Client: The target is the DUF4404 domain-containing protein from Chloroflexota.
Target sequence: MEKNELHDLLNQLHQEIKKTKEVDDKGLALLRDLEADIAALLDRSDETFEPVKSSVFKNMSDTIVHFEVTHPTLTDQVTKISDILSGAGI
Starting binder: MSDDDDDEIEIAFAKVLVAHILLKKKIKKIIKNDDDDDDDAIKILKSLLKSLKSAIRAFLNAIKKKKKKQ

In silico complex, binder last:
Amino acid sequence: MEKNELHDLLNQLHQEIKKTKEVDDKGLALLRDLEADIAALLDRSDETFEPVKSSVFKNMSDTIVHFEVTHPTLTDQVTKISDILSGAGI
Amino acid sequence: MSDDDDDEIEIAFAKVLVAHILLKKKIKKIIKNDDDDDDDAIKILKSLLKSLKSAIRAFLNAIKKKKKKQ
Repeated sequence: MEKNELHDLLNQLHQEIKKTKEVDDKGLALLRDLEADIAALLDRSDETFEPVKSSVFKNMSDTIVHFEVTHPTLTDQVTKISDILSGAGI
Repeated sequence: MSDDDDDEIEIAFAKVLVAHILLKKKIKKIIKNDDDDDDDAIKILKSLLKSLKSAIRAFLNAIKKKKKKQ
């Protein structure tokens, strides 16, 4: 059942990608800031890794909330695929 | 107008969203289960962070490439 559902969702995602609107300037800025935060986090420490520090998690949350507003159909489809992958232990 | 360039940008954006949502879910699960000192969980989390960073860089490069064609 889930194997067929995932296949259908991936086909739907492929079709939605072709309709995807351009990412707005705020979305680009959020992604640039998030990339910089991740790069800094990966450079700081290998022994005491705190990737869930509230500022990084907040920046990730703000970024996805923005895309839920600007690209709601695409974000919803990706969320459904992510739920299936998480249930399968990926 | 090149449809191939637009497809590259749109696919790269979808990959960013997938990596982003998977990473956010993994972080939330680690916090909820109090597994933050587990070596396997840390290793997976670093891998997902690297994947998200790489996906963001690829997307930003695709945007820059399109702007240079103007």
Every effect discussed here is read from a structure prediction model's score for the interface, and no experiment has confirmed any of it. Trial 1 puts isoleucine in place of Phe13, tyrosine in place of Leu17, glutamate in place of Leu52 and leucine in place of Lys66. On the binder's first helix, Phe13 packs against target Val23, Phe67, His71 and Leu74, and Leu17 against Phe67, Leu74 and Val78. On its second helix, Leu52 meets target Ile38, and Lys66 forms a salt bridge with Glu22. Would this set be considered an affinity-maturing change?

Consultant: No, it is predicted to erode affinity, and by a large margin. The starting design stays as the incumbent. The model finds no reliable placement for the variant, so there are no new contacts to read. Glutamate's charge probably sits badly beside Ile38, but four substitutions arrive together and none can be singled out.

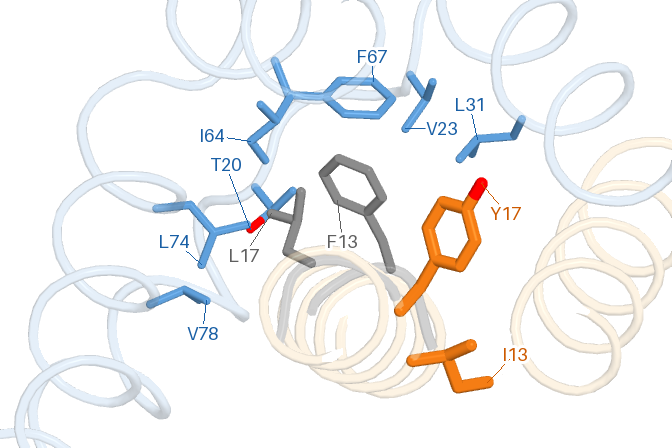
Isoleucine in place of Phe13 and tyrosine in place of Leu17, laid onto the earlier pose, with the old side chains gray, the new ones orange and target residues including Val23, Phe67, Leu74 and Val78 blue. Throughout, dashed lines are the polar contacts of just the one model drawn; the discussion ignores those that don't recur across predictions.

Client: Trial 2 puts tyrosine in place of Leu23, phenylalanine in place of Leu45, tryptophan in place of Lys46 and valine in place of Leu49. Leu23 touches target Met60; Leu45 touches Phe49 and Pro51; Lys46 touches Phe49; Leu49 touches Ile38, Leu42 and Phe49. Rate the set as a modification to the binder's binding.

Consultant: Harmful, most likely, and the predicted loss is large. The incumbent is unchanged. Again the binder has no dependable position on the target. Three side chains grow bulkier while Leu49 shrinks, so a poor fit is a plausible cause, though the trial cannot say whose.

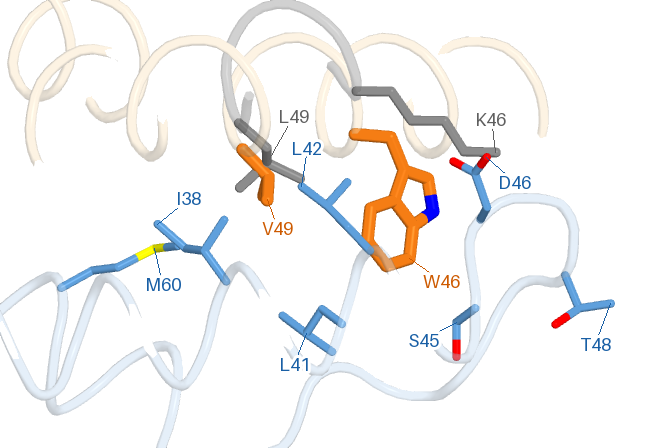
Valine in place of Leu49 and tryptophan in place of Lys46, near target Ile38, Leu41, Leu42 and Met60.

Client: Trial 3 is a single substitution, leucine in place of Val18 on the first helix. Val18 touches only Val78 of the target. Should it be avoided?

Consultant: No, it is predicted to boost binding, by a plain margin, and the variant becomes the incumbent. Leu18 keeps Val78 and adds target Ser82 and Leu85. The likely reason is size: leucine offers more greasy surface than valine. Nearby, binder Ile11 gains Ile17, while Ile27 gives up Val52.

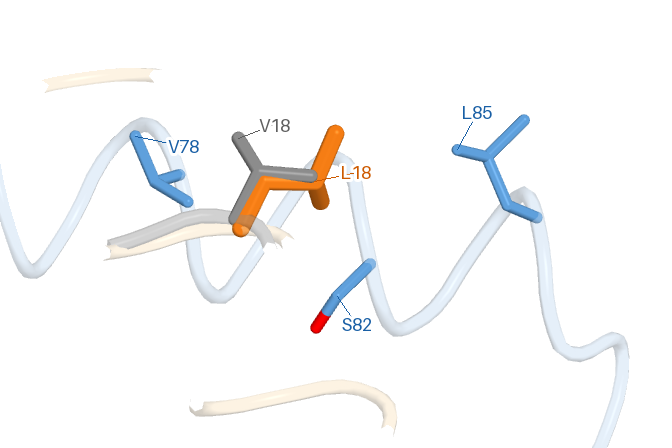
Leucine in place of Val18, beside target Val78, Ser82 and Leu85.

Client: Trial 4 puts methionine in place of Phe13, isoleucine in place of Lys50, tyrosine in place of Leu60 and serine in place of Ile63. Phe13 still holds target Val23, Phe67, His71 and Leu74. On the second helix, Lys50 packs on Leu42, Leu60 on Arg32, and Ile63 only grazes Leu28. Would this set be considered affinity-maturing?

Consultant: No, a large loss of affinity is predicted, and the incumbent holds. No trustworthy pose emerges. Losing the aromatic ring at position 13 may contribute, but the four effects cannot be separated.

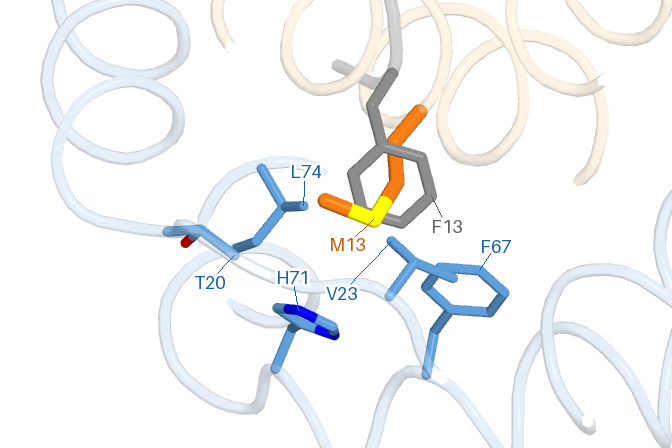
Methionine in place of Phe13, near target Thr20, Val23, Phe67, His71 and Leu74.

Client: Trial 5 puts asparagine in place of Glu10 and valine in place of Lys24, both on the first helix. Glu10 packs on target Ile17 and Thr20, and Lys24 on Met60. Rate the pair.

Consultant: Beneficial, most likely, by a plain margin, and the pair is carried forward as the new incumbent. Asn10 keeps both contacts and adds a hydrogen bond to the backbone of Ile17. Val24 touches target Phe57, Met60 and Ile64, where an uncharged side chain presumably suits the greasy surroundings better than lysine. The pair shares the credit.

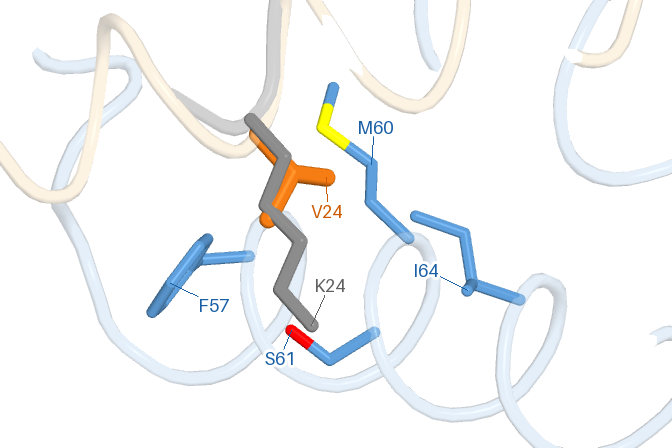
Valine in place of Lys24, near target Phe57, Met60, Ser61 and Ile64.

Client: Trial 6 puts histidine in place of Phe59 on the second helix, where the phenylalanine packs on target Val23, Leu28 and Leu31. Should it be avoided?

Consultant: Yes, binding is predicted to drop sharply, and the incumbent stays. This substitution stands alone, so the loss belongs to it. The model no longer places the binder with confidence. Histidine is more polar than phenylalanine, probably a poor match for three hydrophobic neighbors.

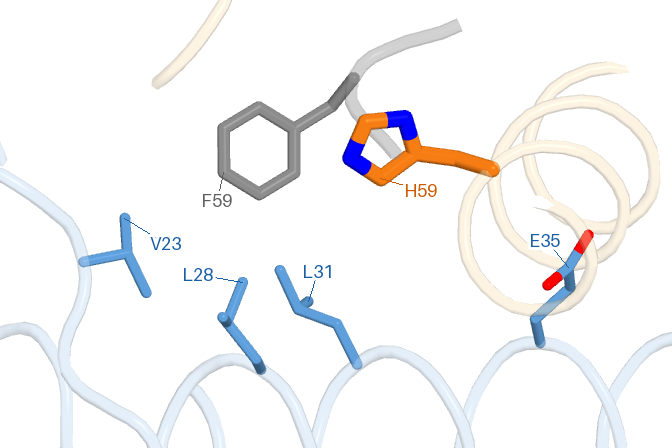
Histidine in place of Phe59, laid onto the earlier pose near target Val23, Leu28, Leu31 and Glu35.

Client: Trial 7 puts leucine in place of Ile11 and methionine in place of Leu52. Ile11 touches target Ile17, and Leu52 touches Ile38. Would the pair be considered affinity-maturing?

Consultant: No, affinity is predicted to stay about flat, so the incumbent is kept. Leu11 still meets Ile17 and Met52 still meets Ile38, while binder Ile27 picks up Met60. Each exchange swaps one hydrophobic side chain for another of similar size, which likely explains the small effect.

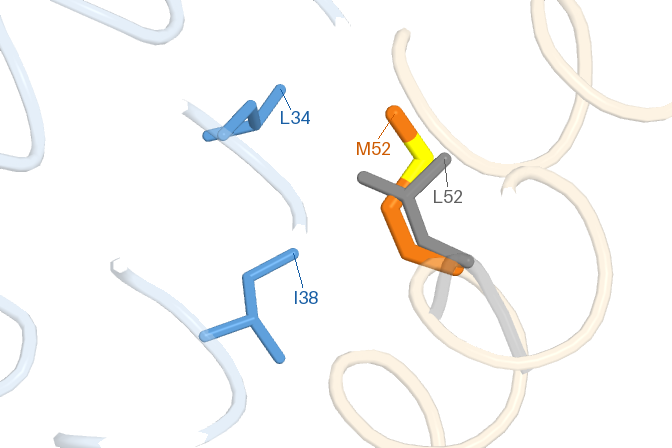
Methionine in place of Leu52, near target Leu34 and Ile38.

Client: Trial 8 puts alanine in place of Val24 and aspartate in place of Leu49. Val24 packs on target Phe57, Met60 and Ile64; Leu49 now packs on Ile38, Leu41 and Leu42. Rate the pair.

Consultant: Harmful, most likely, with a large predicted loss. The incumbent survives. The predicted complex loses its definition. A charged aspartate among three hydrophobic target residues is a likely culprit, but alanine also gives up bulk, and the pair is not separated.

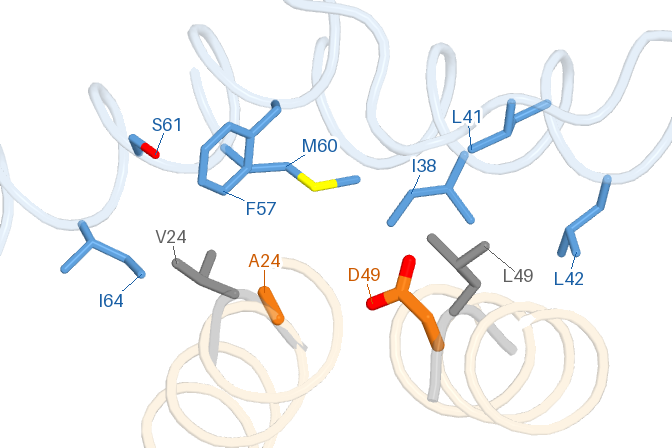
Aspartate in place of Leu49 and alanine in place of Val24, laid onto the earlier pose near target residues including Ile38, Leu42, Phe57 and Met60.

Client: Trial 9 puts tyrosine in place of both Phe13 and Leu49. Phe13 contacts target Val23, Phe67, His71 and Leu74; Leu49 contacts Ile38, Leu41 and Leu42. Should the pair be avoided?

Consultant: Yes, binding is predicted to drop, plainly though not drastically, and the incumbent remains. Tyr13 keeps all four contacts and adds a hydrogen bond to His71. Tyr49 trades Leu42 for Pro51 and Met60, with a hydrogen bond to the backbone of Pro51. Elsewhere, Val16 loses Leu31 and Ile21 loses Thr79. The contacts do not really explain the decline.

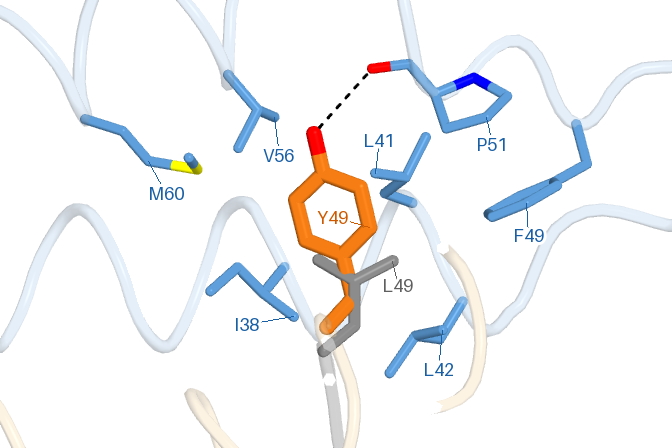
Tyrosine in place of Leu49, near target residues including Ile38, Leu41, Pro51 and Met60.

Client: Trial 10 puts glutamate in place of Leu18 and methionine in place of Leu22. Leu18 touches target Val78, Ser82 and Leu85; Leu22 touches Ser82 and Leu85. Would the pair be considered affinity-maturing?

Consultant: No, it is predicted to erode affinity by a plain margin, and the incumbent is retained. Glu18 keeps only Val78, and Met22 merely brushes Ser82. Lys25 gains a hydrogen bond to Ser82, but contact with Leu85 disappears from both positions. Glutamate's charge is probably unwelcome beside that leucine, though the pair shares the blame.

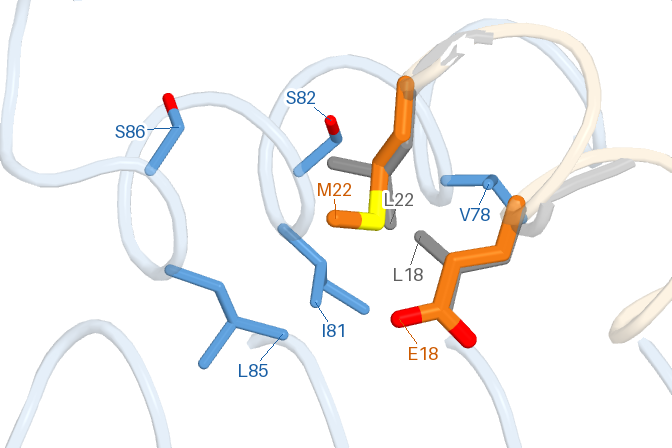
Glutamate in place of Leu18 and methionine in place of Leu22, near target Val78, Ile81, Ser82, Leu85 and Ser86.

Client: Trial 11 puts histidine in place of Lys25 and isoleucine in place of Leu52. Lys25 packs on target Ser82 and forms a salt bridge with Asp83; Leu52 packs on Ile38. Rate the pair.

Consultant: Harmful, most likely, and by a large predicted margin. The incumbent stands. His25 only skims Ser86, and the salt bridge is gone, which may account for part of the loss. Ile52 keeps Ile38 and adds Met60, so its own contacts show no obvious fault.

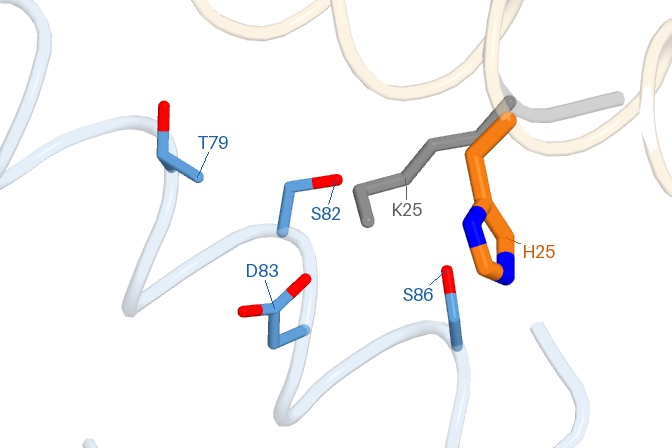
Histidine in place of Lys25, near target Thr79, Ser82, Asp83 and Ser86.

Client: Trial 12 puts leucine in place of Phe13, phenylalanine in place of Leu17, tyrosine in place of Leu49 and glycine in place of Phe59. The old residues cover, in turn, target Val23, Phe67, His71 and Leu74; Phe67, Leu74 and Val78; Ile38, Leu41 and Leu42; and Val23, Leu28 and Leu31. Should the set be avoided?

Consultant: Yes, a steep drop in binding is predicted, and the incumbent is untouched. The model cannot settle the binder on the target. Glycine leaves position 59 with no side chain to fill its space, a likely contributor among four tangled changes.

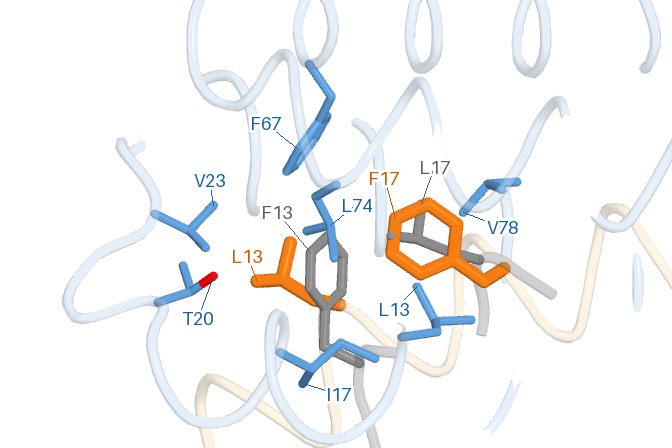
Leucine in place of Phe13 and phenylalanine in place of Leu17, near target residues including Val23, Phe67, Leu74 and Val78.

Client: Trial 13 puts leucine in place of Ile31, near the end of the first helix, and lysine in place of Leu60 on the second. Ile31 packs on target Val52 and Phe57, and Leu60 on Arg32. Would the pair be considered affinity-maturing?

Consultant: No, affinity is predicted to fall heavily, so the incumbent stays. No convincing pose is left to inspect. Lysine would bring a positive charge toward Arg32, also positive, so repulsion is a reasonable guess, but leucine at position 31 is not cleared.

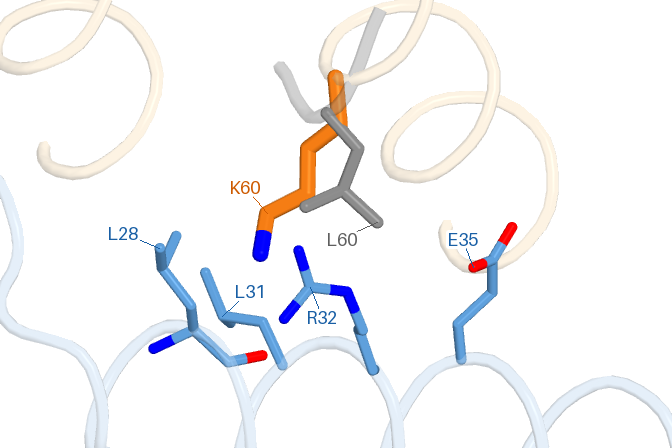
Lysine in place of Leu60, laid onto the earlier pose near target Leu28, Leu31, Arg32 and Glu35.

Client: Trial 14 puts leucine in place of His20, methionine in place of Leu45, and arginine in place of both Lys46 and Lys50. His20 hydrogen-bonds to the backbone of target Met60 and packs on Met60, Thr63 and Ile64. Leu45 packs on Phe49 and Pro51, Lys46 lightly touches Leu42, Asp46 and Phe49, and Lys50 packs on Leu42. Rate the set.

Consultant: Beneficial, most likely, by a plain margin, and the set becomes the incumbent. Leu20 loses the hydrogen bond but keeps its packing. Met45 touches Phe49 and Val52, and Arg50 keeps Leu42. Arg46 packs on Leu42 and Glu47, hydrogen-bonds to the backbone of Leu42 and forms a salt bridge with Glu47. Binder Ile27 and Ile30 also gain Phe49. That new charge pairing probably helps, but no single substitution earns the credit.

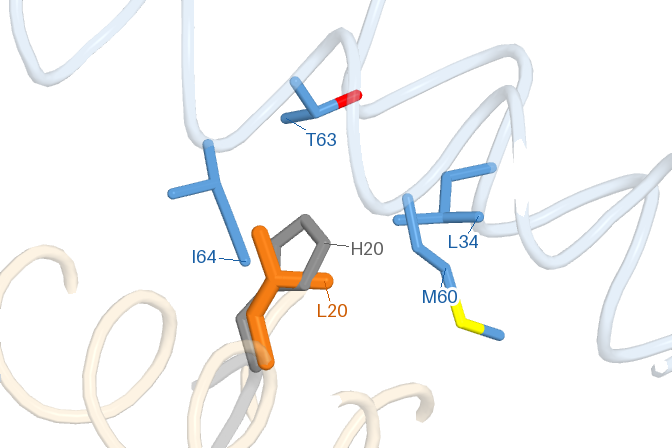
Leucine in place of His20, near target Leu34, Met60, Thr63 and Ile64.

Client: Trial 15 puts leucine in place of Lys53 on the second helix, where the lysine packs on target Ile38 and Ala39. Should it be avoided?

Consultant: Not necessarily; it is predicted to be about neutral, and the incumbent is kept. Leu53 holds both contacts and adds Glu35. Arg57 also gains packing on Glu35, while Ile56 loses Leu34. These small gains and losses may simply offset each other.

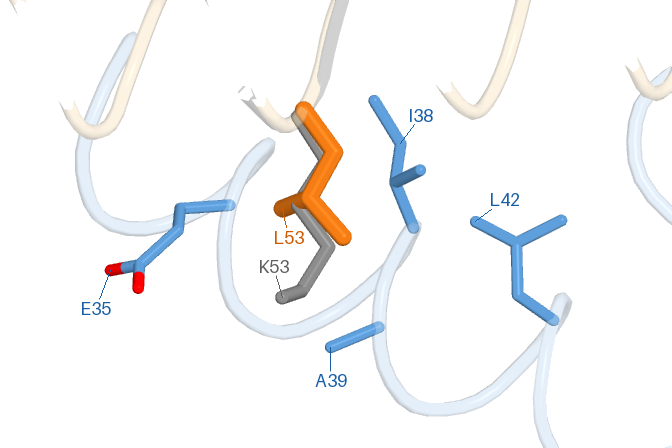
Leucine in place of Lys53, near target Glu35, Ile38, Ala39 and Leu42.

Client: Trial 16 puts tryptophan in place of Phe13, which still packs on target Val23, Phe67, His71 and Leu74. Would it be considered affinity-maturing?

Consultant: No, it is predicted to erode affinity plainly, and the incumbent remains. Trp13 keeps Val23, Phe67 and Leu74 but loses His71. Val16 also loses Leu31, Ile27 loses Phe49, and Arg46 no longer packs on Glu47. Tryptophan is aromatic too, so its larger size is the likelier problem.

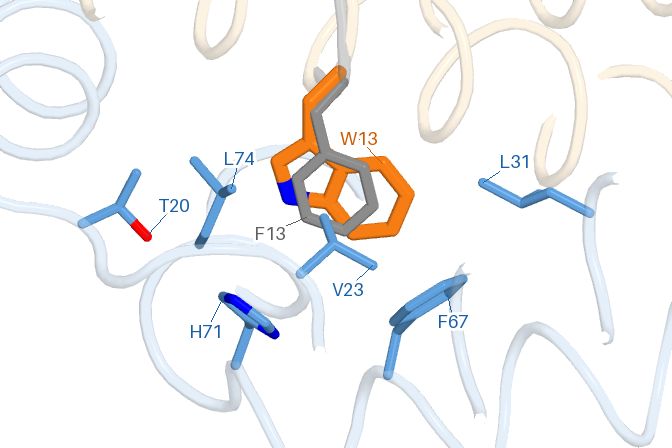
Tryptophan in place of Phe13, near target Thr20, Val23, Leu31, Phe67, His71 and Leu74.

Client: Trial 17 puts lysine in place of Ile11, whose one target contact is Ile17. Rate it.

Consultant: Neutral, most likely; the prediction hardly moves, and the incumbent stays. Lys11 only grazes Ile17. With a single contact at stake, this position probably contributes little.

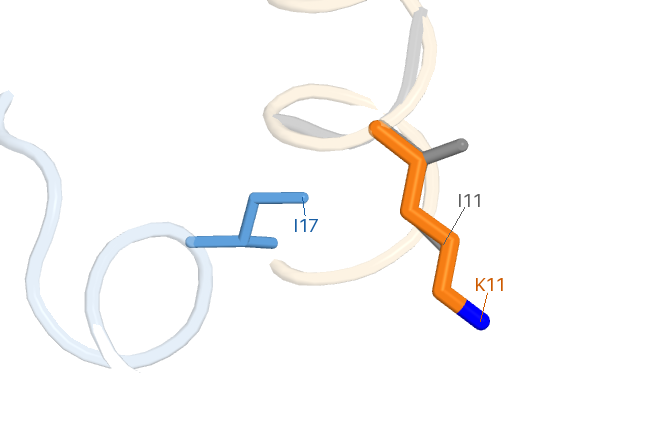
Lysine in place of Ile11, near target Ile17.

Client: Trial 18 puts isoleucine in place of Lys28 and histidine in place of Ile56. Lys28 packs on target Phe57, and Ile56 on Leu31, Leu34 and Glu35. Should the pair be avoided?

Consultant: Yes, binding is predicted to drop by a large margin, and the incumbent is not replaced. The modelled interface dissolves into uncertainty. Histidine is more polar than isoleucine and probably suits Leu31 and Leu34 poorly, but the isoleucine at position 28 could also matter.

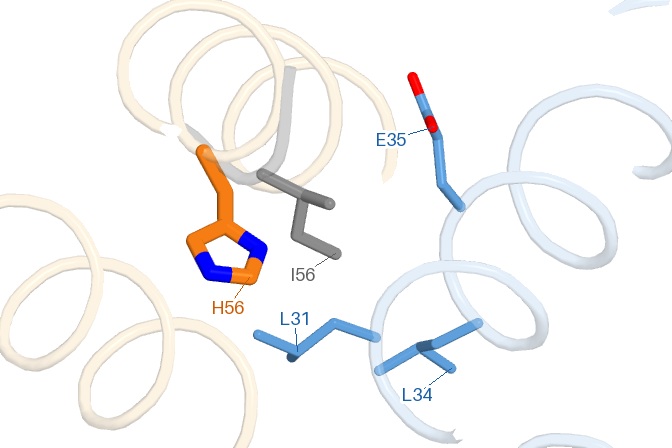
Histidine in place of Ile56, laid onto the earlier pose near target Leu31, Leu34 and Glu35.

Client: Which design is best overall?

Consultant: The incumbent from trial 14, which also carries the substitutions from trials 3 and 5. It is predicted to bind far better than the starting design.
Final binder: MSDDDDDEINIAFAKVLLALILLVKKIKKIIKNDDDDDDDAIKIMRSLLRSLKSAIRAFLNAIKKKKKKQ

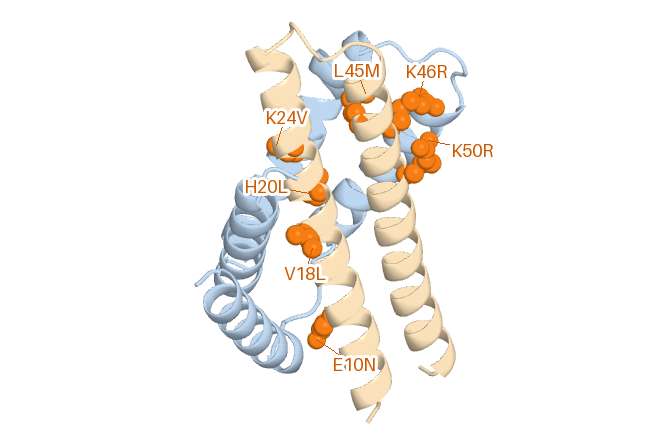
The whole final complex, with the target pale blue, the binder pale orange and the side chains that differ from the start as orange spheres.

Client: What does this target want from a binder?

Consultant: The predictions favor two helices presenting a greasy face, with charges at its edges. Phe13 and Phe59 look central. Every replacement tried at 13 comes with a predicted loss, and tryptophan does so alone; at 59, histidine alone is heavily damaging. Both positions seem to need phenylalanine itself. Leucine at 18 is favored over valine on its own evidence. Hydrophobic side chains at 17, 49, 56 and 60 also look worth keeping, though their replacements were only tried in company. Leucine at 20 and valine at 24 belong to favored groups, so their individual shares are unknown.

For charge, the model pairs Lys25 with target Asp83, Arg46 with Glu47, Arg57 with Glu35 and Lys66 with Glu22; keeping them is sensible, if not separately proven. Positions 11 and 53 tolerate change and suit adjustments made for other reasons. The main things to avoid are polar or charged side chains against the target's hydrophobic patches, and changes of size at position 13.